Reshaping an antibody Fv against a kinesin light chain

The starting design was an antibody Fv with this sequence: VH: EVKLVESGGGLGQPGGSLRLSCATSGFTFGVIVDNWARQPPGKALEWLGFIMSLGDLETTEYSASVKGRFTISRDNSQGILYLQMNTLRAEDSATYYCAREYQARMEYWGQGTSVTVSS VL: DVLMTQTPLSLPVSLGDQASISCRFSQSLVKSKGNTRLEWYLQKSGQSPKLLIYKVSNRASGVPDRFSGSGSGTDFTLKISRVEAEDLGVYYCFQGSHKPKTFGGGTKLEIK

Its target was a kinesin light chain from Rotaria, possibly a single domain of the protein: MGDYSKALEFYEKSLKIKENALPSNHPSLANSYNNIGAVYNYMGDYSKALEFYEKSHKIYEKALPPNHPHLATSYNNIGQVYNNMGDYSKALEFYEKALSIWQKSLPPSHPHIQSVRNAIDNVRKKM

Co-folded model of the target and the binder:
Amino acid sequence: MGDYSKALEFYEKSLKIKENALPSNHPSLANSYNNIGAVYNYMGDYSKALEFYEKSHKIYEKALPPNHPHLATSYNNIGQVYNNMGDYSKALEFYEKALSIWQKSLPPSHPHIQSVRNAIDNVRKKM
Amino acid sequence: EVKLVESGGGLGQPGGSLRLSCATSGFTFGVIVDNWARQPPGKALEWLGFIMSLGDLETTEYSASVKGRFTISRDNSQGILYLQMNTLRAEDSATYYCAREYQARMEYWGQGTSVTVSS
Amino acid sequence: DVLMTQTPLSLPVSLGDQASISCRFSQSLVKSKGNTRLEWYLQKSGQSPKLLIYKVSNRASGVPDRFSGSGSGTDFTLKISRVEAEDLGVYYCFQGSHKPKTFGGGTKLEIK
Repeated sequence: MGDYSKALEFYEKSLKIKENALPSNHPSLANSYNNIGAVYNYMGDYSKALEFYEKSHKIYEKALPPNHPHLATSYNNIGQVYNNMGDYSKALEFYEKALSIWQKSLPPSHPHIQSVRNAIDNVRKKM
Repeated sequence: EVKLVESGGGLGQPGGSLRLSCATSGFTFGVIVDNWARQPPGKALEWLGFIMSLGDLETTEYSASVKGRFTISRDNSQGILYLQMNTLRAEDSATYYCAREYQARMEYWGQGTSVTVSS
Repeated sequence: DVLMTQTPLSLPVSLGDQASISCRFSQSLVKSKGNTRLEWYLQKSGQSPKLLIYKVSNRASGVPDRFSGSGSGTDFTLKISRVEAEDLGVYYCFQGSHKPKTFGGGTKLEIK
């Protein structure tokens, strides 16, 4: 897995401490799950990436308003995993959810909006 | 759409210091891994090190040839990667490249910046 | 430490020839194939390196299918089925599975 195992080790140790100290639906656990998911996605373990991203997303869904920017980031991250897996239909679905939220919460010129529009365009070309 | 542009190269003195910059453009979600490599004139590429950034975690690794003399850092808010080169030696004369990884491979490379350390 | 040997140092060819470049290691790079960080790069004169192959055998975006990577364990190969003028330059293998990460010594693909 290259040299990203140090990052994974640090986040897994932090997660273990938080799991012992915090309720299972605590937002700090969602951050830990998201970071672990990001490392697995980067290493190409998409099954584990989705597992941790979905755990993170579920906590954010419960804890945040429906149009909160962190939900958009969470949708975008899941979309990236599906794109990397070649599931372009699912990738598009999640990217469009992210775009919808960011359009309501960010200025039109915001880099997040530009980034996800580019991602949508690239996915459509692959379909 | 990711672009990398190195700068800060030039003439250095033995025992002196230089700092190279790599301006990055294009927004990246999640894990950011940036590498430095160099190539002395007419010689092979040499990997120097990387920095990995994710949330509050940053980790670095270095080749044996530069460990202890060079430091990689990154200003995440400005998207600028740095190579601090201390205790310069003549053998540090090279073209220096930054490279950004996509999915654990060096997909994006800058144009290079030249460093000459006078003997 | 893992010893890394790229051969040949120079590979003269005629256009249309098949070319083959080897990268060998004193220790196995094997994890699963998807986890082996073995890459091939082309550097044309006066240019930055360009990624050709990652994870042993996957072509990077925009790389023609005349380029193929193969191998396992300690022994890896880049093949070019029909050399074109745009393929001339210096090829490097790269490994990121063992510390430190390393480039091979390079192979200059040039006209006879």

Every structure here was modeled, and every effect on binding is a computational judgment of the predicted interface, with nothing measured. Binder residues carry H: or L: for the heavy or light chain and are numbered sequentially along each, without an antibody numbering scheme. Residues with no prefix belong to the target.

The Fv sat on a mostly helical surface, with the heavy chain making most of the contacts. CDR-H1 stretched from Ala38 and Tyr42 to Trp102 and His112, CDR-H2 lay along the stretch from Asp3 to Tyr11, and CDR-H3 hydrogen bonded to Tyr4, Asn41, Tyr42 and Asn84. The light chain met Asp3 and Tyr4 at the edge. A script chose the substitutions, and each trial was built on and compared with the best design so far, called the working design.

Trial 1. H:p.Val31Leu + H:p.Glu101Thr changed a CDR-H1 valine resting on Ala38 and Tyr42 and a CDR-H3 glutamate hydrogen bonded to Tyr4 and Tyr42. The variant showed greatly reduced predicted binding, and no reliable pose emerged. Leucine may have crowded the helix, or threonine may have been too short to reach the tyrosines. The starting design was retained.

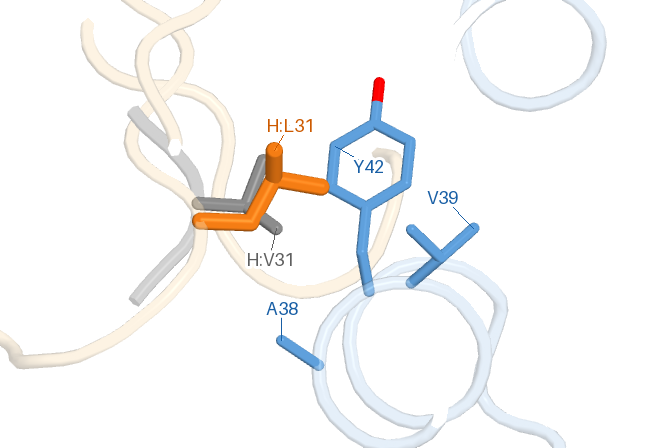
H:p.Val31Leu beside Ala38, Val39 and Tyr42, with the old side chain gray, the new one orange and target residues blue. Here and below, any dashes link polar atoms that lie close in one sampled model; the text counts only contacts that most of the models share.

Trial 2. The binder was altered by H:p.Leu57Phe, at a CDR-H2 position lying against Ala7, Phe10 and Tyr11. Its predicted grip was greatly tightened. The phenylalanine kept those partners and added Lys6, and H:Asp56 gained a backbone hydrogen bond to Tyr11, although CDR-H3 lost contacts with Tyr4. A broad ring probably covered this aromatic patch more fully than leucine could. This became the working design.

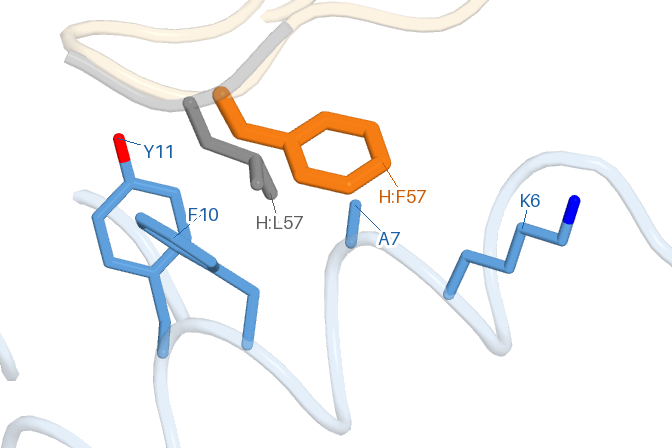
H:p.Leu57Phe with Lys6, Ala7, Phe10 and Tyr11.

Trial 3. H:p.Leu54Trp + L:p.Asn35Tyr involved CDR-H2 and CDR-L1. The leucine had nestled among Tyr11, Asn35 and Ala38, with a backbone hydrogen bond to Tyr11, while L:Asn35 had hydrogen bonded to Tyr4. Modeling suggested that the pair greatly loosened binding, and it was dropped. The Fv could not be placed with confidence. Either larger side chain might have been too bulky for its site.

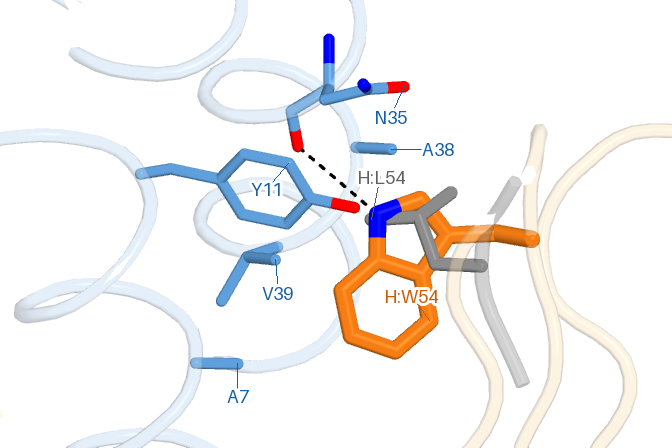
H:p.Leu54Trp with Tyr11, Asn35, Ala38 and Val39.

Trial 4. H:p.Phe29Tyr + L:p.Lys99Val replaced a CDR-H1 ring touching Thr73, Asn76, Trp102 and His112, and a CDR-L3 lysine near the like-charged Lys6. If these substitutions were made, binding would probably be severely compromised. No trustworthy pose was found, and neither was kept. Removing a charge repulsion ought to be harmless, which casts suspicion on the added hydroxyl, but the two were not tested apart.

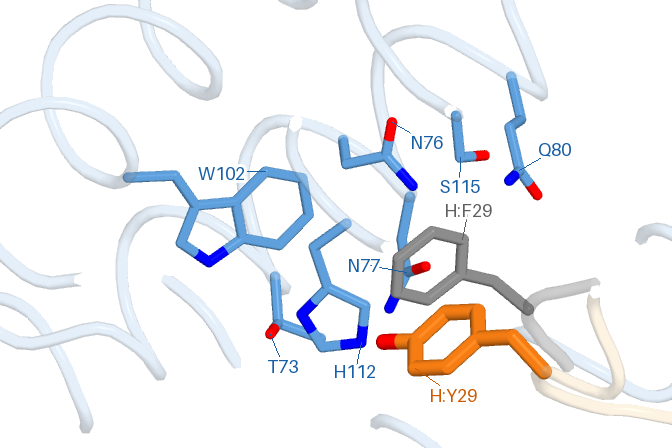
H:p.Phe29Tyr with Thr73, Asn76, Trp102 and His112.

Trial 5. H:p.Leu54Val shortened the side chain lodged among Tyr11, Asn35 and Ala38. Introduced alone, it was a predicted setback for binding and was discarded. Valine kept the backbone hydrogen bond but touched Val39 in place of Ala38, and H:Gln103 lost its hydrogen bonds to Asn41 and Tyr46. Despite new bonds elsewhere, a shorter residue that branches next to the backbone seemed to fit this niche less well.

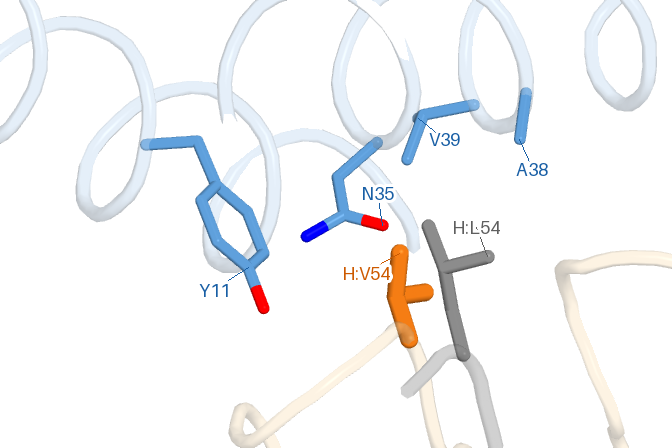
H:p.Leu54Val with Tyr11, Asn35, Ala38 and Val39.

Trial 6. H:p.Phe29His put a smaller, more polar ring where phenylalanine had met Thr73, Asn76, Trp102 and His112. The substitution reduced predicted affinity and was not kept. Histidine only grazed Asn76, Asn77 and Gln80, and the contact with Trp102 disappeared. The site probably needed a nonpolar ring to cover the tryptophan.

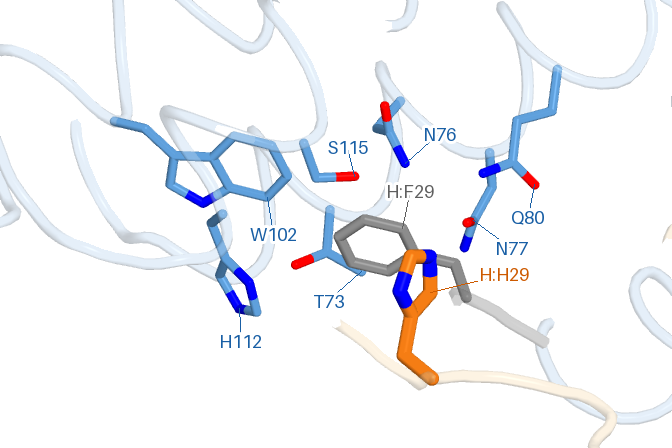
H:p.Phe29His with Asn76, Asn77, Gln80, Trp102 and His112.

Trial 7. H:p.Leu54Tyr + L:p.Asn35Glu exchanged the leucine beside Tyr11, Asn35 and Ala38 and the light chain asparagine bonded to Tyr4. The variant showed much weaker predicted binding, with no dependable pose, and the working design stood. An oversized ring at H:54 was a plausible cause, though the new negative charge could also have contributed.

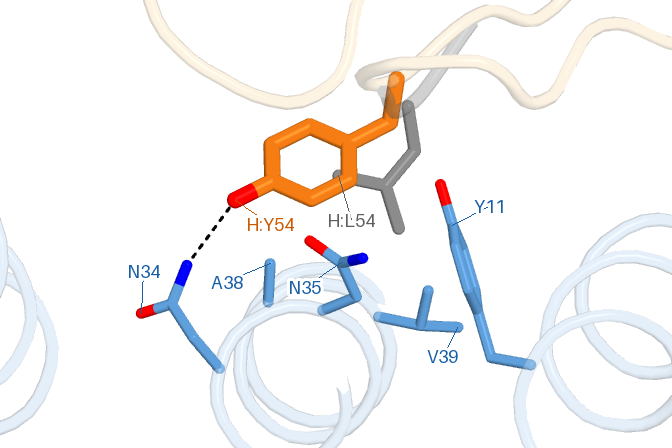
H:p.Leu54Tyr with Tyr11, Asn34, Asn35 and Ala38.

Trial 8. The binder was altered by H:p.Phe29His + H:p.Gly55Arg, replacing the ring against Trp102 and His112 and a CDR-H2 glycine that just brushed Tyr11. Its modeled grip was loosened, so both were left behind. Histidine again made only glancing contacts, and arginine merely skimmed Tyr11 and Asn35. H:Asp56 gained a hydrogen bond to Tyr11, but that apparently could not make up for the missing phenylalanine.

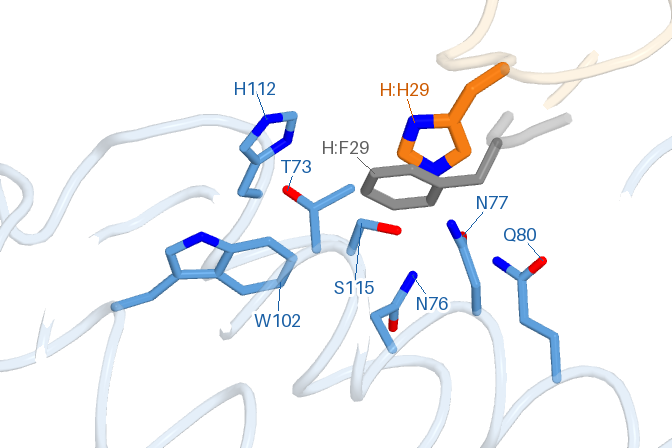
H:p.Phe29His with Asn76, Gln80, Trp102 and His112.

Trial 9. H:p.Val33Leu + H:p.Thr59Glu changed a CDR-H1 valine against Tyr42 and a CDR-H2 threonine at the fringe of Lys6. The modeled complex suggested looser binding, and the pair was set aside. Leucine still met Tyr42 and glutamate formed a salt bridge with Lys6, while H:Phe27 slipped off Pro111. These contacts did not readily explain the decline, although exposed salt bridges often contribute little because water competes for both charges.

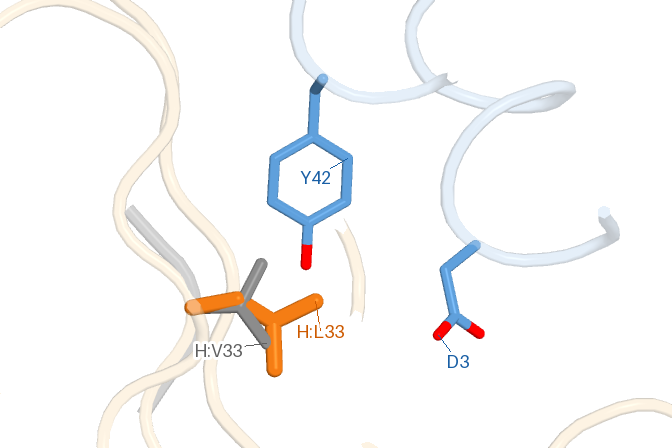
H:p.Val33Leu with Asp3 and Tyr42.

Trial 10. H:p.Met52Phe + L:p.Lys31Arg replaced a CDR-H2 methionine lying on Asp3 and Tyr4 and a CDR-L1 lysine with no consistent partner. With these in place, binding would probably be improved. The phenylalanine contacted Tyr4, Ala7 and Tyr42, the arginine lightly touched Met1, and L:Asn35 gained a hydrogen bond to the Met43 backbone. A rigid ring bridging the tyrosines was an appealing explanation, though its effect was not isolated. Both entered the working design.

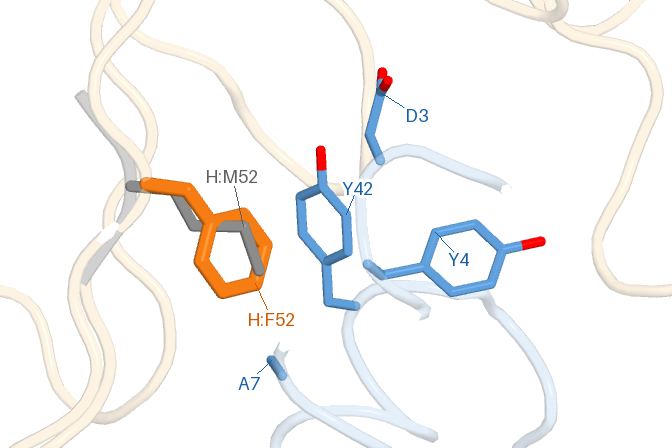
H:p.Met52Phe with Asp3, Tyr4, Ala7 and Tyr42.

Trial 11. H:p.Leu54Ile + L:p.Lys99Arg swapped the leucine among Tyr11, Asn35 and Ala38 for its isomer, and the lysine near Lys6 for another positive residue. Together they were a major predicted setback and were not carried forward. Like valine, isoleucine traded Ala38 for Val39. Arginine formed a salt bridge with Asp3 but remained close to Lys6. H:Phe27 lost Pro111 and Ser115, and H:Gln103 lost its bond to Asn84, hinting that small local changes had shifted the wider fit.

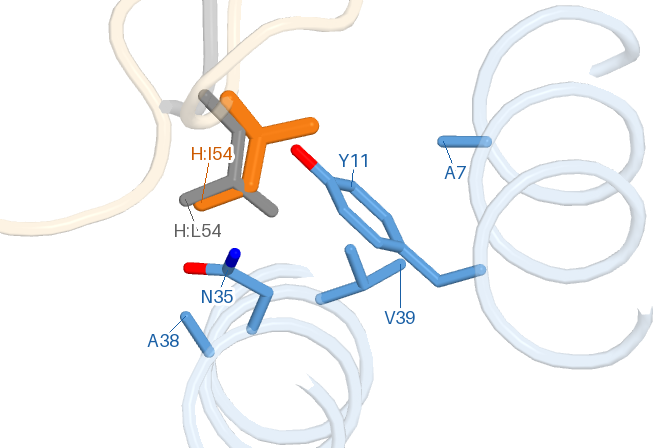
H:p.Leu54Ile with Tyr11, Asn35, Ala38 and Val39.

Trial 12. H:p.Leu54Tyr + L:p.Gly96Thr changed the same leucine and a CDR-L3 glycine in faint contact with Asp3. The substitutions sharply reduced predicted affinity, leaving the working design as it was. Tyrosine reached Asn35 and Ala38 and hydrogen bonded to Asn34, while threonine found no lasting partner. H:Phe29, H:Asp56 and H:Gln103 all lost contacts, so the ring may have made room for itself at the expense of other positions.

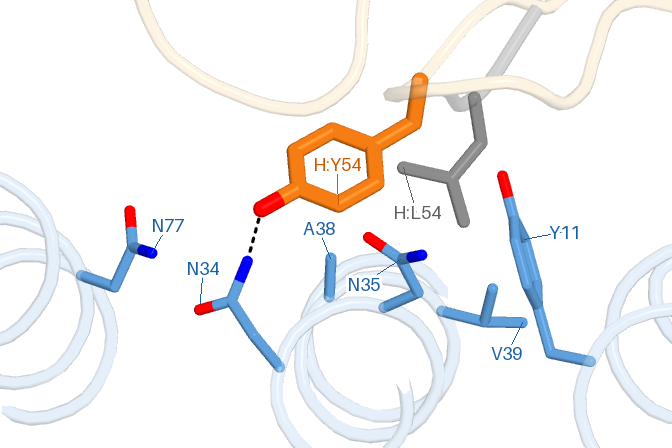
H:p.Leu54Tyr with Tyr11, Asn34, Asn35 and Ala38.

Trial 13. H:p.Ala104Val + L:p.Lys33Asp altered a CDR-H3 alanine touching Tyr42 and a CDR-L1 lysine with a backbone hydrogen bond to Tyr4. The variant showed improved predicted binding and became the working design. Valine contacted Tyr4 as well as Tyr42, and both the aspartate and L:Arg31 hydrogen bonded to Tyr4. H:Gln103 left Asn84 and settled against Tyr42 and Tyr46. Enclosing Tyr4 more fully probably helped, though the credit could not be divided between the substitutions.

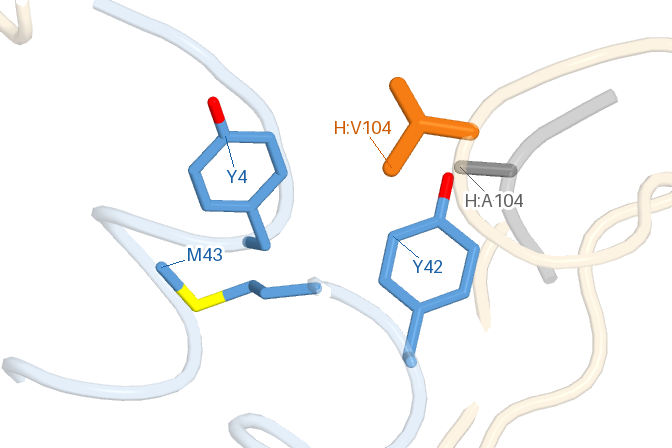
H:p.Ala104Val with Tyr4, Tyr42 and Met43.

Trial 14. The binder was altered by H:p.Leu54Phe alone, at the position contacting Tyr11, Asn35 and Ala38. Its predicted grip was greatly loosened, and leucine stayed. Phenylalanine kept the same partners and the backbone hydrogen bond, and H:Asp56 even gained contact with Phe10, so the contacts did not account for the loss. Taken with the other variants here, the result suggested a niche sensitive to side chain shape as well as size.

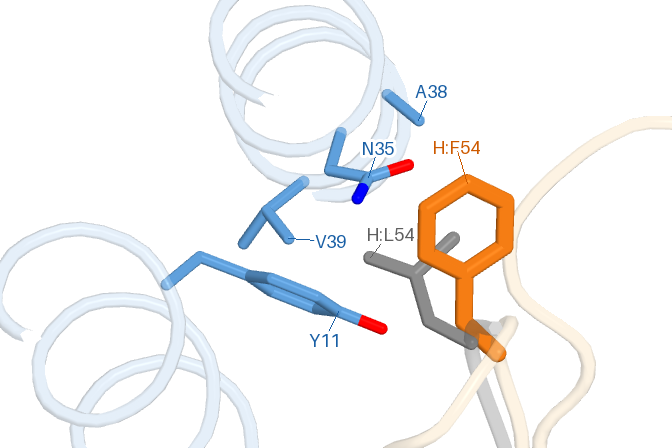
H:p.Leu54Phe with Tyr11, Asn35, Ala38 and Val39.

Trial 15. H:p.Phe52Gly removed the ring that by now touched Asp3, Tyr4, Ala7 and Tyr42. Modeling suggested far looser binding and produced no convincing pose. Glycine probably left a cavity in the middle of the interface and may also have made CDR-H2 more flexible. Phenylalanine was retained.

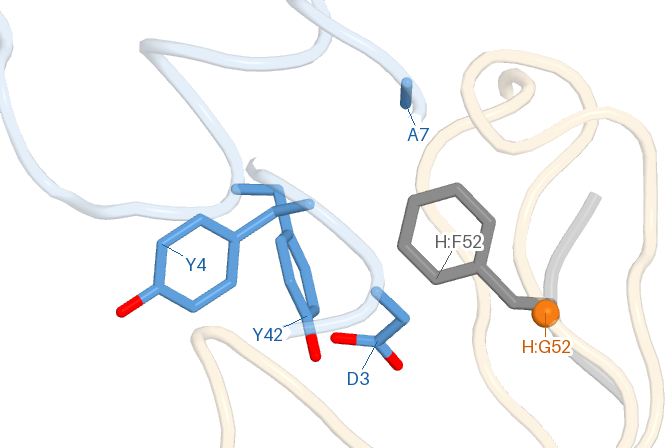
H:p.Phe52Gly laid onto the earlier design's pose, with Asp3, Tyr4, Ala7 and Tyr42.

Trial 16. H:p.Phe29Thr + H:p.Asp56Val replaced the ring against Thr73, Asn76, Trp102 and His112, and a CDR-H2 aspartate with a backbone hydrogen bond to Tyr11. If both were made, binding would probably be compromised, and neither was adopted. Valine preserved the backbone bond and added contact with Phe10, but threonine offered only a hydrogen bond to Gln80. As with histidine, the loss of nonpolar contact around Trp102 was the likelier cause.

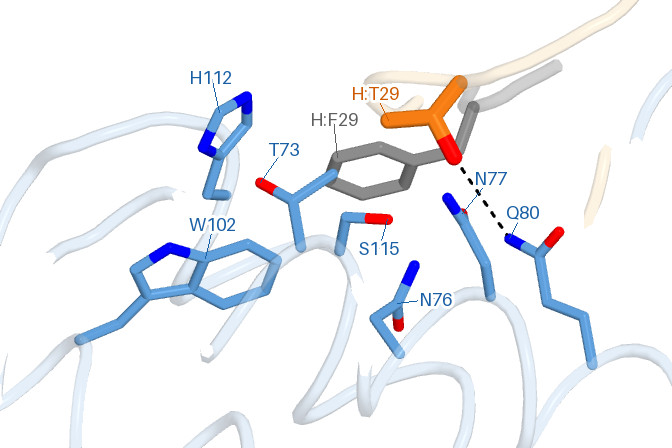
H:p.Phe29Thr with Thr73, Asn76, Gln80, Trp102 and His112.

Trial 17. H:p.Tyr102Gln changed a CDR-H3 tyrosine that leaned on Asn84 and hydrogen bonded to it. Introduced into the working design, it was roughly neutral for predicted binding. Glutamine kept the hydrogen bond, and H:Gln103 regained Asn84 while giving up its packing against Tyr46. A polar partner for Asn84 seemed to be enough here. With no clear gain, tyrosine stayed.

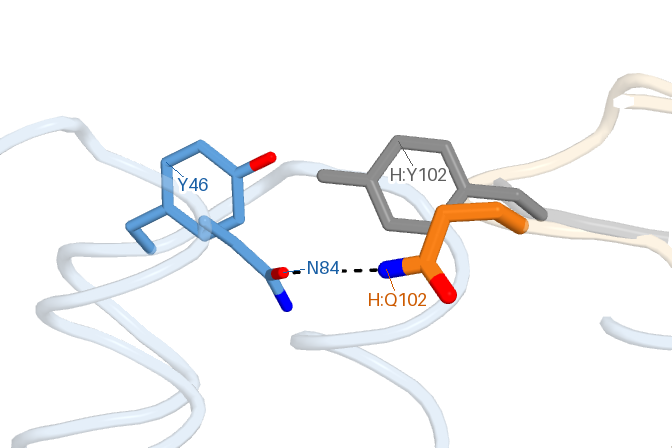
H:p.Tyr102Gln with Tyr46 and Asn84.

The best design overall came from trial 13 and carried H:p.Met52Phe + H:p.Leu57Phe + H:p.Ala104Val + L:p.Lys31Arg + L:p.Lys33Asp. It had a confidently modeled interface and was predicted to bind far better than the starting design.

Its sequence was: VH: EVKLVESGGGLGQPGGSLRLSCATSGFTFGVIVDNWARQPPGKALEWLGFIFSLGDFETTEYSASVKGRFTISRDNSQGILYLQMNTLRAEDSATYYCAREYQVRMEYWGQGTSVTVSS VL: DVLMTQTPLSLPVSLGDQASISCRFSQSLVRSDGNTRLEWYLQKSGQSPKLLIYKVSNRASGVPDRFSGSGSGTDFTLKISRVEAEDLGVYYCFQGSHKPKTFGGGTKLEIK

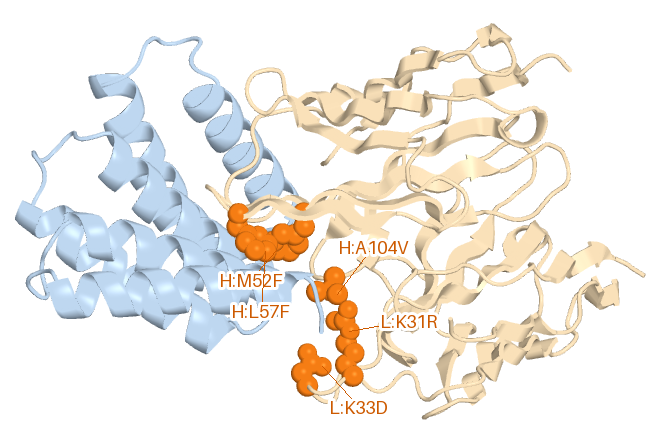
The whole final complex, with the target pale blue, the binder pale orange and side chains that differ from the start as orange spheres.

For this target, the predictions favored well-fitted nonpolar side chains against its exposed aromatic residues. Phenylalanine suited H:57 over Ala7, Phe10 and Tyr11, H:52 between Tyr4 and Tyr42, and H:29 against Trp102 and His112. Leucine was preferred at H:54 to every alternative tried. The best design also had valines at H:31, H:33 and H:104 around Tyr42, though these were only ever varied in pairs with other positions. Polar groups completed the interface, with H:Glu101 bonding to Tyr42, H:Gln103 to Asn41 and Tyr46, L:Arg31 and L:Asp33 to Tyr4, and either tyrosine or glutamine at H:102 to Asn84.

The predictions argued against aromatic or beta-branched residues at H:54, smaller polar residues at H:29 and an empty space at H:52. They also gave no reason to chase salt bridges to Asp3 or Lys6, since both variants that added one were predicted to bind less well.